The target is a bacterial DUF4280 domain-containing protein, possibly a single domain of it: MVQLIVHGAKLKCSEGTSPSTLTVVPSVGVGAGEQLLATVMDHQPMVNVAPFGMCRTQANPQVAAATAAAQGVLTPQPCVPVIPAPWSPGTSAVTIQQRNALTANSKCTCAWTGSIEITDAGTEVVVL

The starting binder is a 112-residue nanobody (VHH): EVQLVESGGGLVQAGGSLRLSCVASGIIVRDHRMAWYRQPPGNERDWVATIWQGLTAYADSVKGRFTVSRDNAKNTLYLQMNSLEPEDTATYYCWDNDNLIWGQGTLVTVSS

A model of the two together, with the target as the first chain:
């Protein structure tokens, strides 16, 4: 049994100050509040993956610069969740437009090394 | 009713520039996560750029060539496209991520 992920799923980042949400972008039409299934390709910054509040890692150049300006006192900066690679793993048992579906154990990594995980799938439904 | 209306598309030679506009009504562009997408002929819509509260992000294929911006007084989102390549040929769509609303699109054709 593979738990699938829908629009509105809750996310966390290991380096973020607050949780965020996943948005699935419909291909056409008016805004729909339907439970759309997410795929491994739903990793676009501030579109699919909402900001995690502030970023706390000095691997982020903005955090490093602000921390240096604050005499070494860690100074978080706004999160921009740039995610160069798709979520992994996905499942090929369910595909949406030839993209593997996102699963509850899928993770991705932001450009500044934050680990992004799914904390609430939004549903338990398995649907095509 | 929320509406997004794109304009500024057209035919341009490779190496040229265009600026696309997206005029919004029913929302305040400053307060929303706004994005540009593009759909090449026969392909799916691809993310191009996002802007939110002064923060921006770009797809690798356009980074350094495209700039997303907004004019809050005109409630308008812009995409400045420089150094255009034939691979940039697509219909460009404005996207309001908070209301999940697409614009109707504007066609950009880049000739070699």
């Amino acid at each position: 049994m593979v738990q699938l992920i829908v629009h509105g799923a809750k996310l966390k980042c290991s380096e973020g100050t607050s949780p965020s949400t996943l948005t699935v972008v419909p291909s056409v039409g008016v805004g729909a509040g339907e439970q759309l299934l997410a795929t491994v390709m739903d990793h676009q910054p501030m579109v699919n993956v909402a900001p995690f509040g502030m970023c706390r890692t000095q691997a982020n150049p903005q955090v490093a610069a602000a921390t240096a300006a604050a005499q070494g006192v860690l100074t978080p900066q706004p999160c921009v969740p740039v995610i160069p690679a798709p979520w992994s793993p996905g499942t090929s048992a369910v595909t949406i437009q030839q993209r593997n579906a996102l699963t509850a154990n899928s993770k991705c990594t932001c450009a500044w090394t934050g680990s992004i995980e799914i904390t609430d799938a939004g549903t338990e439904v398995v649907v095509l | 009713e929320v509406q997004l209306v794109e304009s500024g598309g057209g035919l341009v030679q490779a190496g040229g520039s265009l600026r696309l506009s997206c005029v919004a009504s029913g929302i305040i562009v400053r307060d929303h996560r706004m994005a540009w997408y593009r759909q090449p002929p026969g392909n799916e819509r691809d993310w191009v750029a996002t802007i939110w509260q002064g923060l921006t992000a770009y797809a690798d294929s356009v980074k350094g060539r495209f700039t997303v911006s907004r004019d809050n007084a005109k409630n308008t989102l812009y995409l400045q496209m420089n150094s255009l390549e034939p691979e940039d040929t697509a219909t460009y769509y404005c996207w309001d991520n908070d209301n999940l609303i697409w614009g109707q699109g504007t066609l950009v054709t880049v000739s070699s």

Residues are numbered sequentially along each chain, not by an antibody scheme. All structures here, and all verdicts on binding, come from computation and not from experiment.

The site is made mostly of target loops, with a largely nonpolar stretch from Gln44 to Pro51 that includes Pro45, Met46 and Val47. Around it lie the target's Thr23, Val25, Pro26 and Val28, the Pro78 to Val80 segment, His7, Gln97 and the strand residue Arg99. The nanobody meets this surface with its three CDR loops and its framework, where Trp47 rests on target Gln44 and Pro45, and Glu44 forms a salt bridge with target Arg99. Each variant is compared with the parent, meaning the best design up to that point.

The first variant is Asn99Leu, in the binder's CDR3, where the asparagine has no steady contact with the target. Computed binding is about the same. The leucine finds no partner either, which probably explains why trading a polar side chain for a nonpolar one matters so little. The starting design remains the parent.

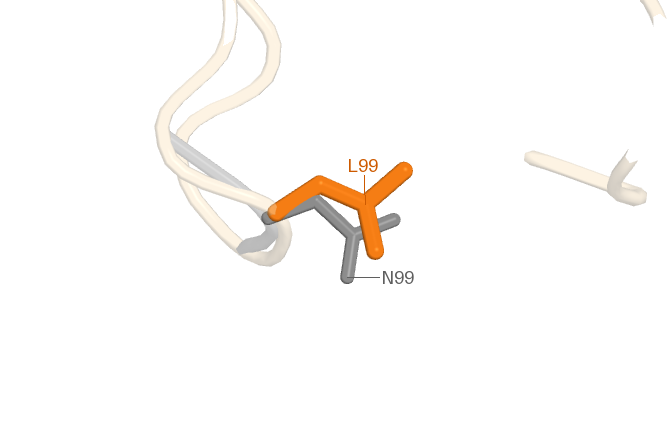
Asn99Leu, with no target residue near enough to draw; close-ups show the old side chain in gray, the new one in orange and target residues in blue. Each close-up shows one of several predicted models, with close polar atoms joined by dashes; the description keeps to bonds found in a majority of the models.

Gly54Asp puts an acidic side chain on a CDR2 glycine that makes no lasting target contact. This variant is predicted to bind better and becomes the parent. Asp54 also stays clear of the target, and binder Trp102 loses its hydrogen bond to the backbone of target Pro26, so the contacts do not explain the gain. Aspartate might steady the CDR2 turn, but that is conjecture.

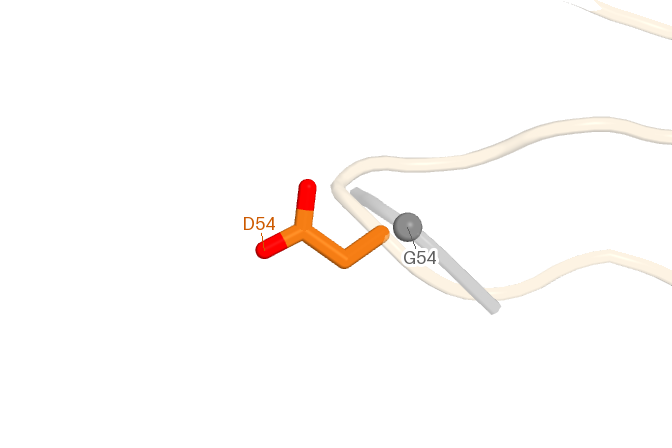
Gly54Asp, with no target residue close enough to be shown.

Next door, Leu55Arg replaces a CDR2 leucine that lies against target Met46, Pro78 and Val80. The predicted effect is strongly negative, and the edit is dropped. The variant cannot be placed on the target with confidence, so there are no new contacts to read. A long, charged side chain is probably a poor match for this nonpolar patch.

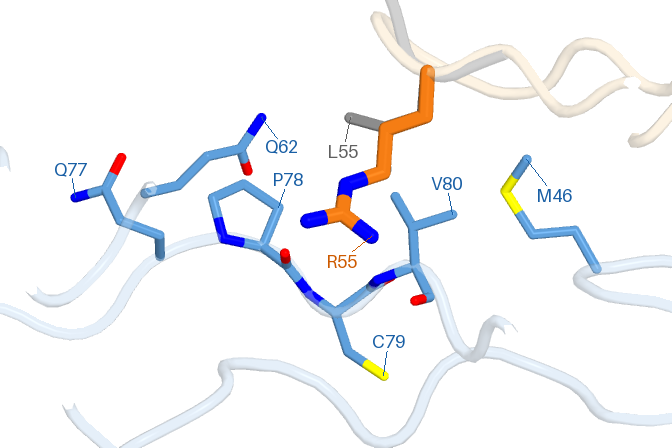
Leu55Arg laid onto the parent's pose, with target Met46, Gln62, Gln77, Pro78, Cys79 and Val80.

Arg30Ser shortens a CDR1 residue that has no consistent target partner and removes its charge. Predicted binding is essentially unchanged, and the parent stays. Ser30 makes no steady contact either, suggesting that this position contributes little to the interface.

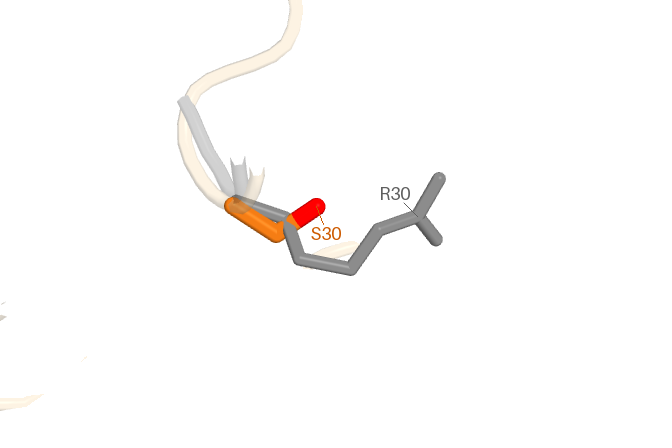
Arg30Ser, with no target residue within drawing distance.

In CDR3, Trp95Phe swaps one aromatic ring system for a smaller one. The tryptophan covers target Val25 and Pro26. Computed binding goes down sharply, so Trp95 stays. Phenylalanine keeps Val25 but no longer reaches Pro26, and binder Tyr37 loses its own contact with Val25. Binder Leu100 now touches Pro26 and binder Arg33 gains a hydrogen bond to target Thr23, without making up the loss. The broad indole seems necessary to fill this space and support the packing around it.

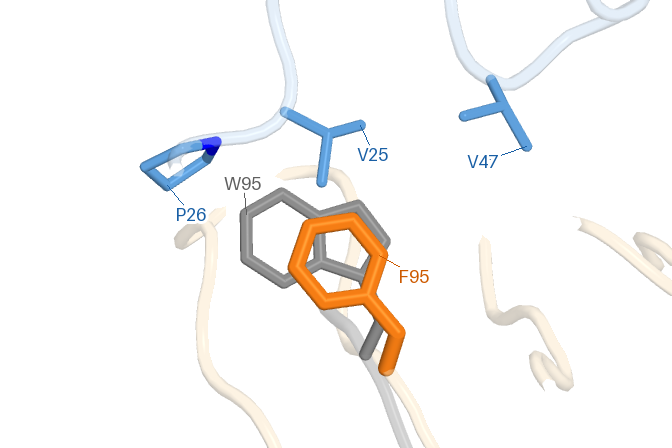
Trp95Phe beside target Val25, Pro26 and Val47.

Leu55Pro returns to the binder leucine that spans target Met46, Pro78 and Val80. It is predicted to destabilize the complex severely and is not kept. Proline still touches Met46 and Val80 but misses Pro78, while binder Arg33 stops packing against Met46. Proline is shorter than leucine and also constrains the backbone. Taken with the arginine result, this suggests that the position needs both nonpolar character and leucine's reach.

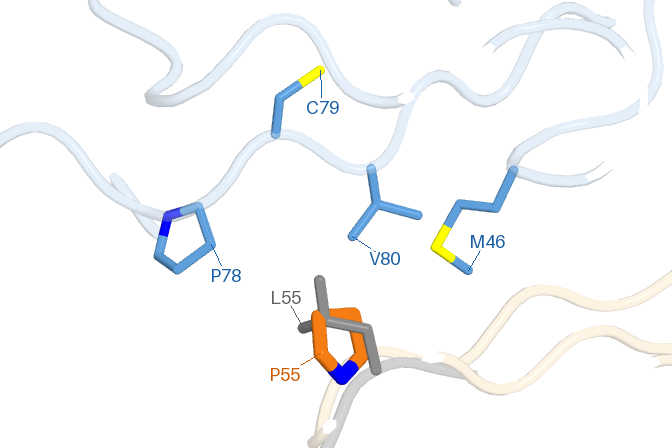
Leu55Pro with target Met46, Pro78, Cys79 and Val80.

Asn97Lys changes a CDR3 residue that packs against target Val47 and hydrogen-bonds to its backbone. The variant is predicted to bind far worse and is set aside. No reliable binding pose emerges. Lysine can donate hydrogen bonds, but its charged tip probably lies too far out to use the partner that asparagine reaches.

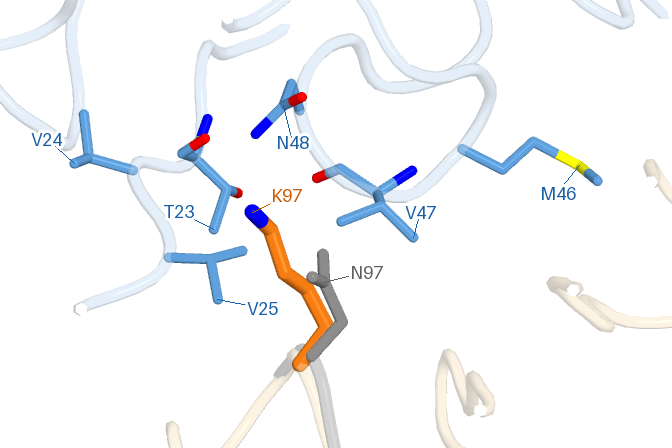
Asn97Lys placed on the parent's pose, among target Thr23, Val24, Val25, Met46, Val47 and Asn48.

Ala35Gly removes a single methyl group at the end of CDR1, one that only grazes target Val47. Computed binding falls steeply, and the alanine is retained. Gly35 has no steady contact, and the interface shifts around it. Binder Trp47 leaves target Pro45 and meets Val47, binder Arg33 stops packing on Met46, and the salt bridge to target Arg99 breaks. New contacts from binder Ala57 to target Met46 and binder Asn97 to target Thr23 do not compensate. The methyl may matter mainly by holding its larger neighbours in place.

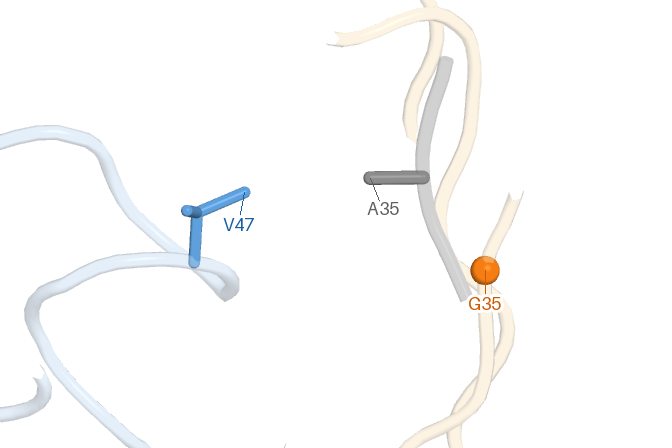
Ala35Gly next to target Val47.

With Asn97Ala, the binder side chain that both touches target Val47 and bonds to its backbone is cut down to a methyl. The predicted effect is heavily negative, leaving the parent unchanged. Alanine still touches Val47, but the hydrogen bond is gone. Binder Arg33 gains a bond to target Thr23 and loses its packing on Met46, and binder Thr50 bonds to the backbone of target Pro45. These new bonds apparently cannot stand in for the one at Val47.

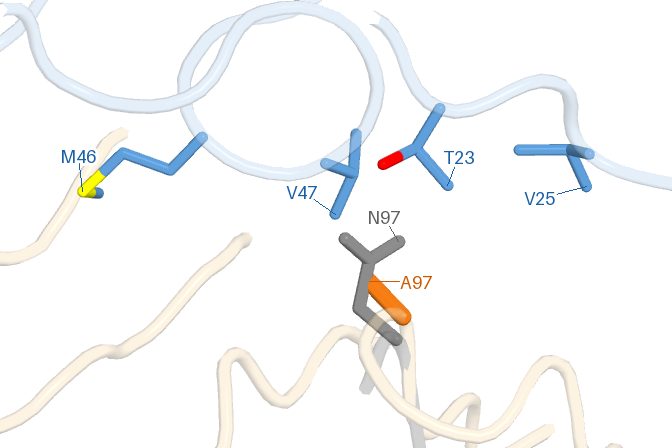
Asn97Ala with target Thr23, Val25, Met46 and Val47.

Asn97Leu offers target Val47 a nonpolar side chain of roughly the size of the asparagine that hydrogen-bonds there. It is predicted to bind much worse and is discarded. Leucine packs on Val47 without the bond. Binder Arg33 gives up both its packing and its backbone bond at target Met46, bonding instead to Thr23 and the Val47 backbone. Binder Trp47 picks up target Val47, and the salt bridge to target Arg99 is lost. Similar bulk is not enough, which points to the amide as the useful feature.

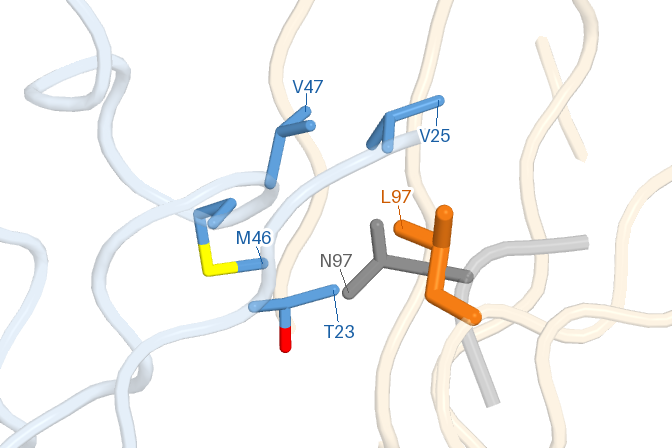
Asn97Leu alongside target Thr23, Val25, Met46 and Val47.

Arg33Leu alters a CDR1 arginine that hydrogen-bonds to the backbone of target Met46 and lies along Met46 and Ala50. The edit is predicted to destabilize the complex greatly and is not carried forward. The variant has no dependable pose. Leucine could mimic part of arginine's nonpolar stem, but it has no group to make the bond, a likely cause of the loss.

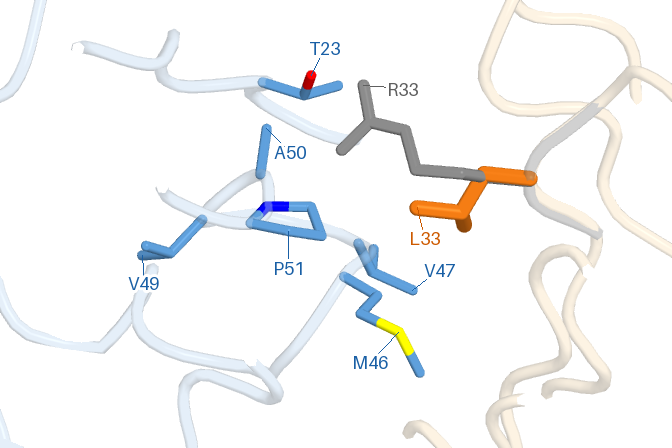
Arg33Leu overlaid on the parent's pose, with target Thr23, Met46, Val47, Val49, Ala50 and Pro51.

Arg33Gln puts a neutral hydrogen-bond donor in place of the same binder arginine, against target Met46 and Ala50. Computed binding drops a long way, so Arg33 stays. Again the placement is uncertain. Polarity alone appears insufficient: both replacements lack arginine's length and its charged guanidinium group, and they do not tell us which matters more.

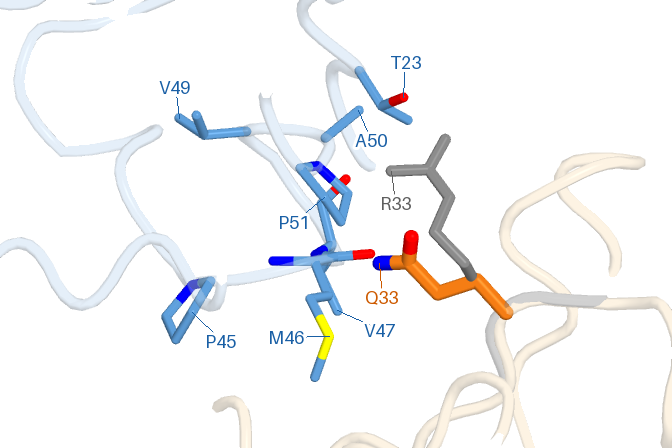
Arg33Gln set onto the parent's pose, with target Thr23, Pro45, Met46, Val47, Val49, Ala50 and Pro51.

In CDR2, Thr50Asn replaces a threonine tucked against target Met46 and Val47. The predicted effect is strongly negative, and the parent is kept. No convincing complex is obtained. Asparagine lacks threonine's methyl and branching, and it may be too polar or the wrong shape for these nonpolar neighbours.

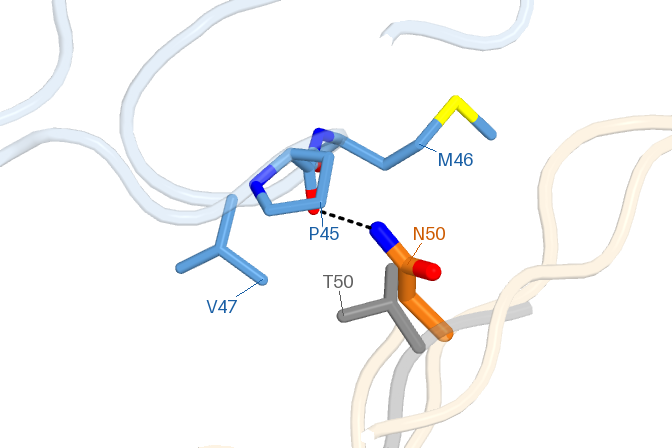
Thr50Asn near target Pro45, Met46 and Val47.

Asn97Ile brings a branched, nonpolar residue to the binder position that hydrogen-bonds to the target's Val47 backbone. The variant is predicted to bind far worse and is dropped. Its position on the target is unresolved. Like alanine and leucine, isoleucine cannot make the side-chain bond, and its branch near the backbone may add crowding.

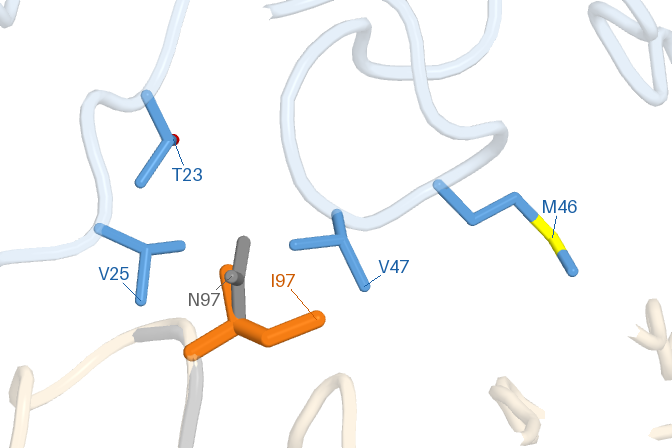
Asn97Ile superimposed on the parent's pose, with target Thr23, Val25, Met46 and Val47.

Trp52Phe shrinks a CDR2 aromatic that contacts target Met46 and Pro51. Computed binding goes up, and this variant, which still carries Gly54Asp, becomes the parent. Phenylalanine keeps Pro51 and lets go of Met46, so added contact is not the explanation. Aromatic rings sit well against proline, and the smaller one may fit more easily where binder Arg33, Thr50 and Leu55 already surround Met46. The same substitution was costly at binder position 95, so the right ring size seems to depend on the local space.

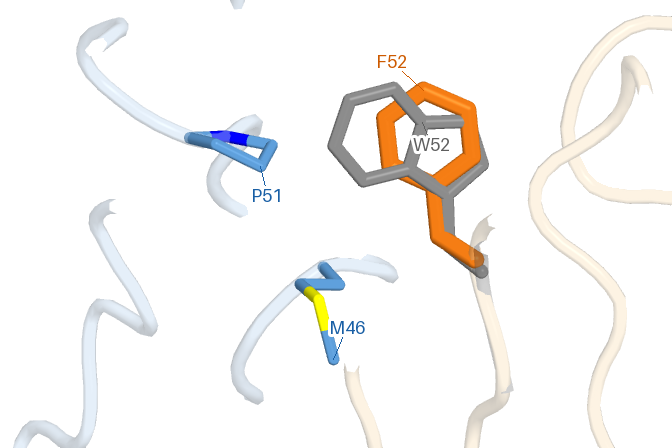
Trp52Phe with target Met46 and Pro51.

Asn97Gln keeps the binder's amide, which bonds to the backbone of target Val47, but moves it out by one methylene. It is predicted to destabilize the complex badly, and Asn97 is retained. The prediction settles on no trustworthy pose. Together with the other replacements here, this suggests that the site needs an amide at just asparagine's distance from the backbone.

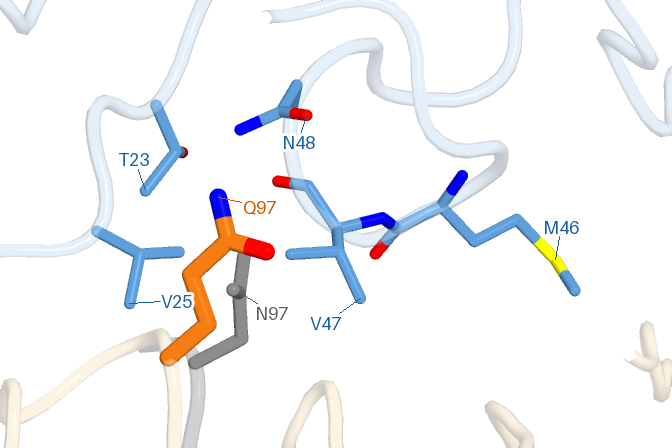
Asn97Gln laid onto the parent's pose, with target Thr23, Val25, Met46, Val47 and Asn48.

The best design overall is Gly54Asp/Trp52Phe, which is predicted to bind better than the start and has a confidently modelled interface: EVQLVESGGGLVQAGGSLRLSCVASGIIVRDHRMAWYRQPPGNERDWVATIFQDLTAYADSVKGRFTVSRDNAKNTLYLQMNSLEPEDTATYYCWDNDNLIWGQGTLVTVSS

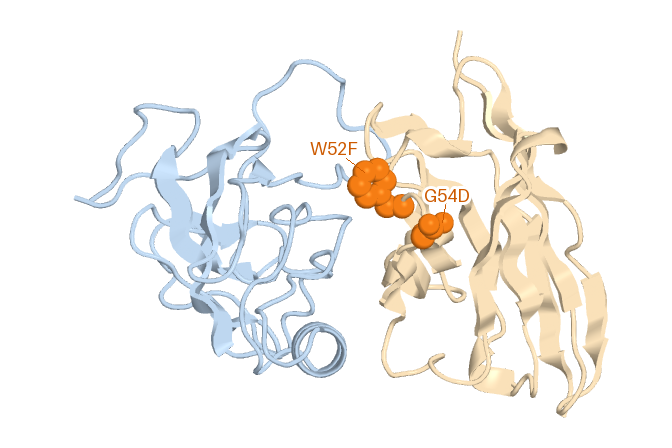
The whole final complex, with the target in pale blue, the binder in pale orange and the side chains that differ from the start as orange spheres.

The predictions favor a binder that hydrogen-bonds to the backbone of target Met46 and Val47 and surrounds those bonds with well-fitted nonpolar packing. Binder Arg33 and Asn97 supply the bonds, and neither accepts any replacement tried. The packing calls for a broad Trp95 over target Val25 and Pro26, a compact Thr50 against target Met46 and Val47, a full-length Leu55 reaching target Pro78 and Val80, and the methyl of Ala35. Against target Pro51, phenylalanine is preferred at binder position 52. Aspartate is favored over glycine at 54 for reasons that remain unclear, while binder positions 30 and 99 tolerate the changes tried. Binder Trp47 on target Pro45 and the salt bridge from binder Glu44 to target Arg99 persist in the best design, though neither binder residue was edited.

The computed results argue against charge or proline at binder position 55, asparagine at 50, trimming at 35 or 95, and any change to the length or chemistry of the side chains at 33 and 97. They also caution against judging an edit by the contacts it adds: several variants gain hydrogen bonds and are still predicted to bind far worse.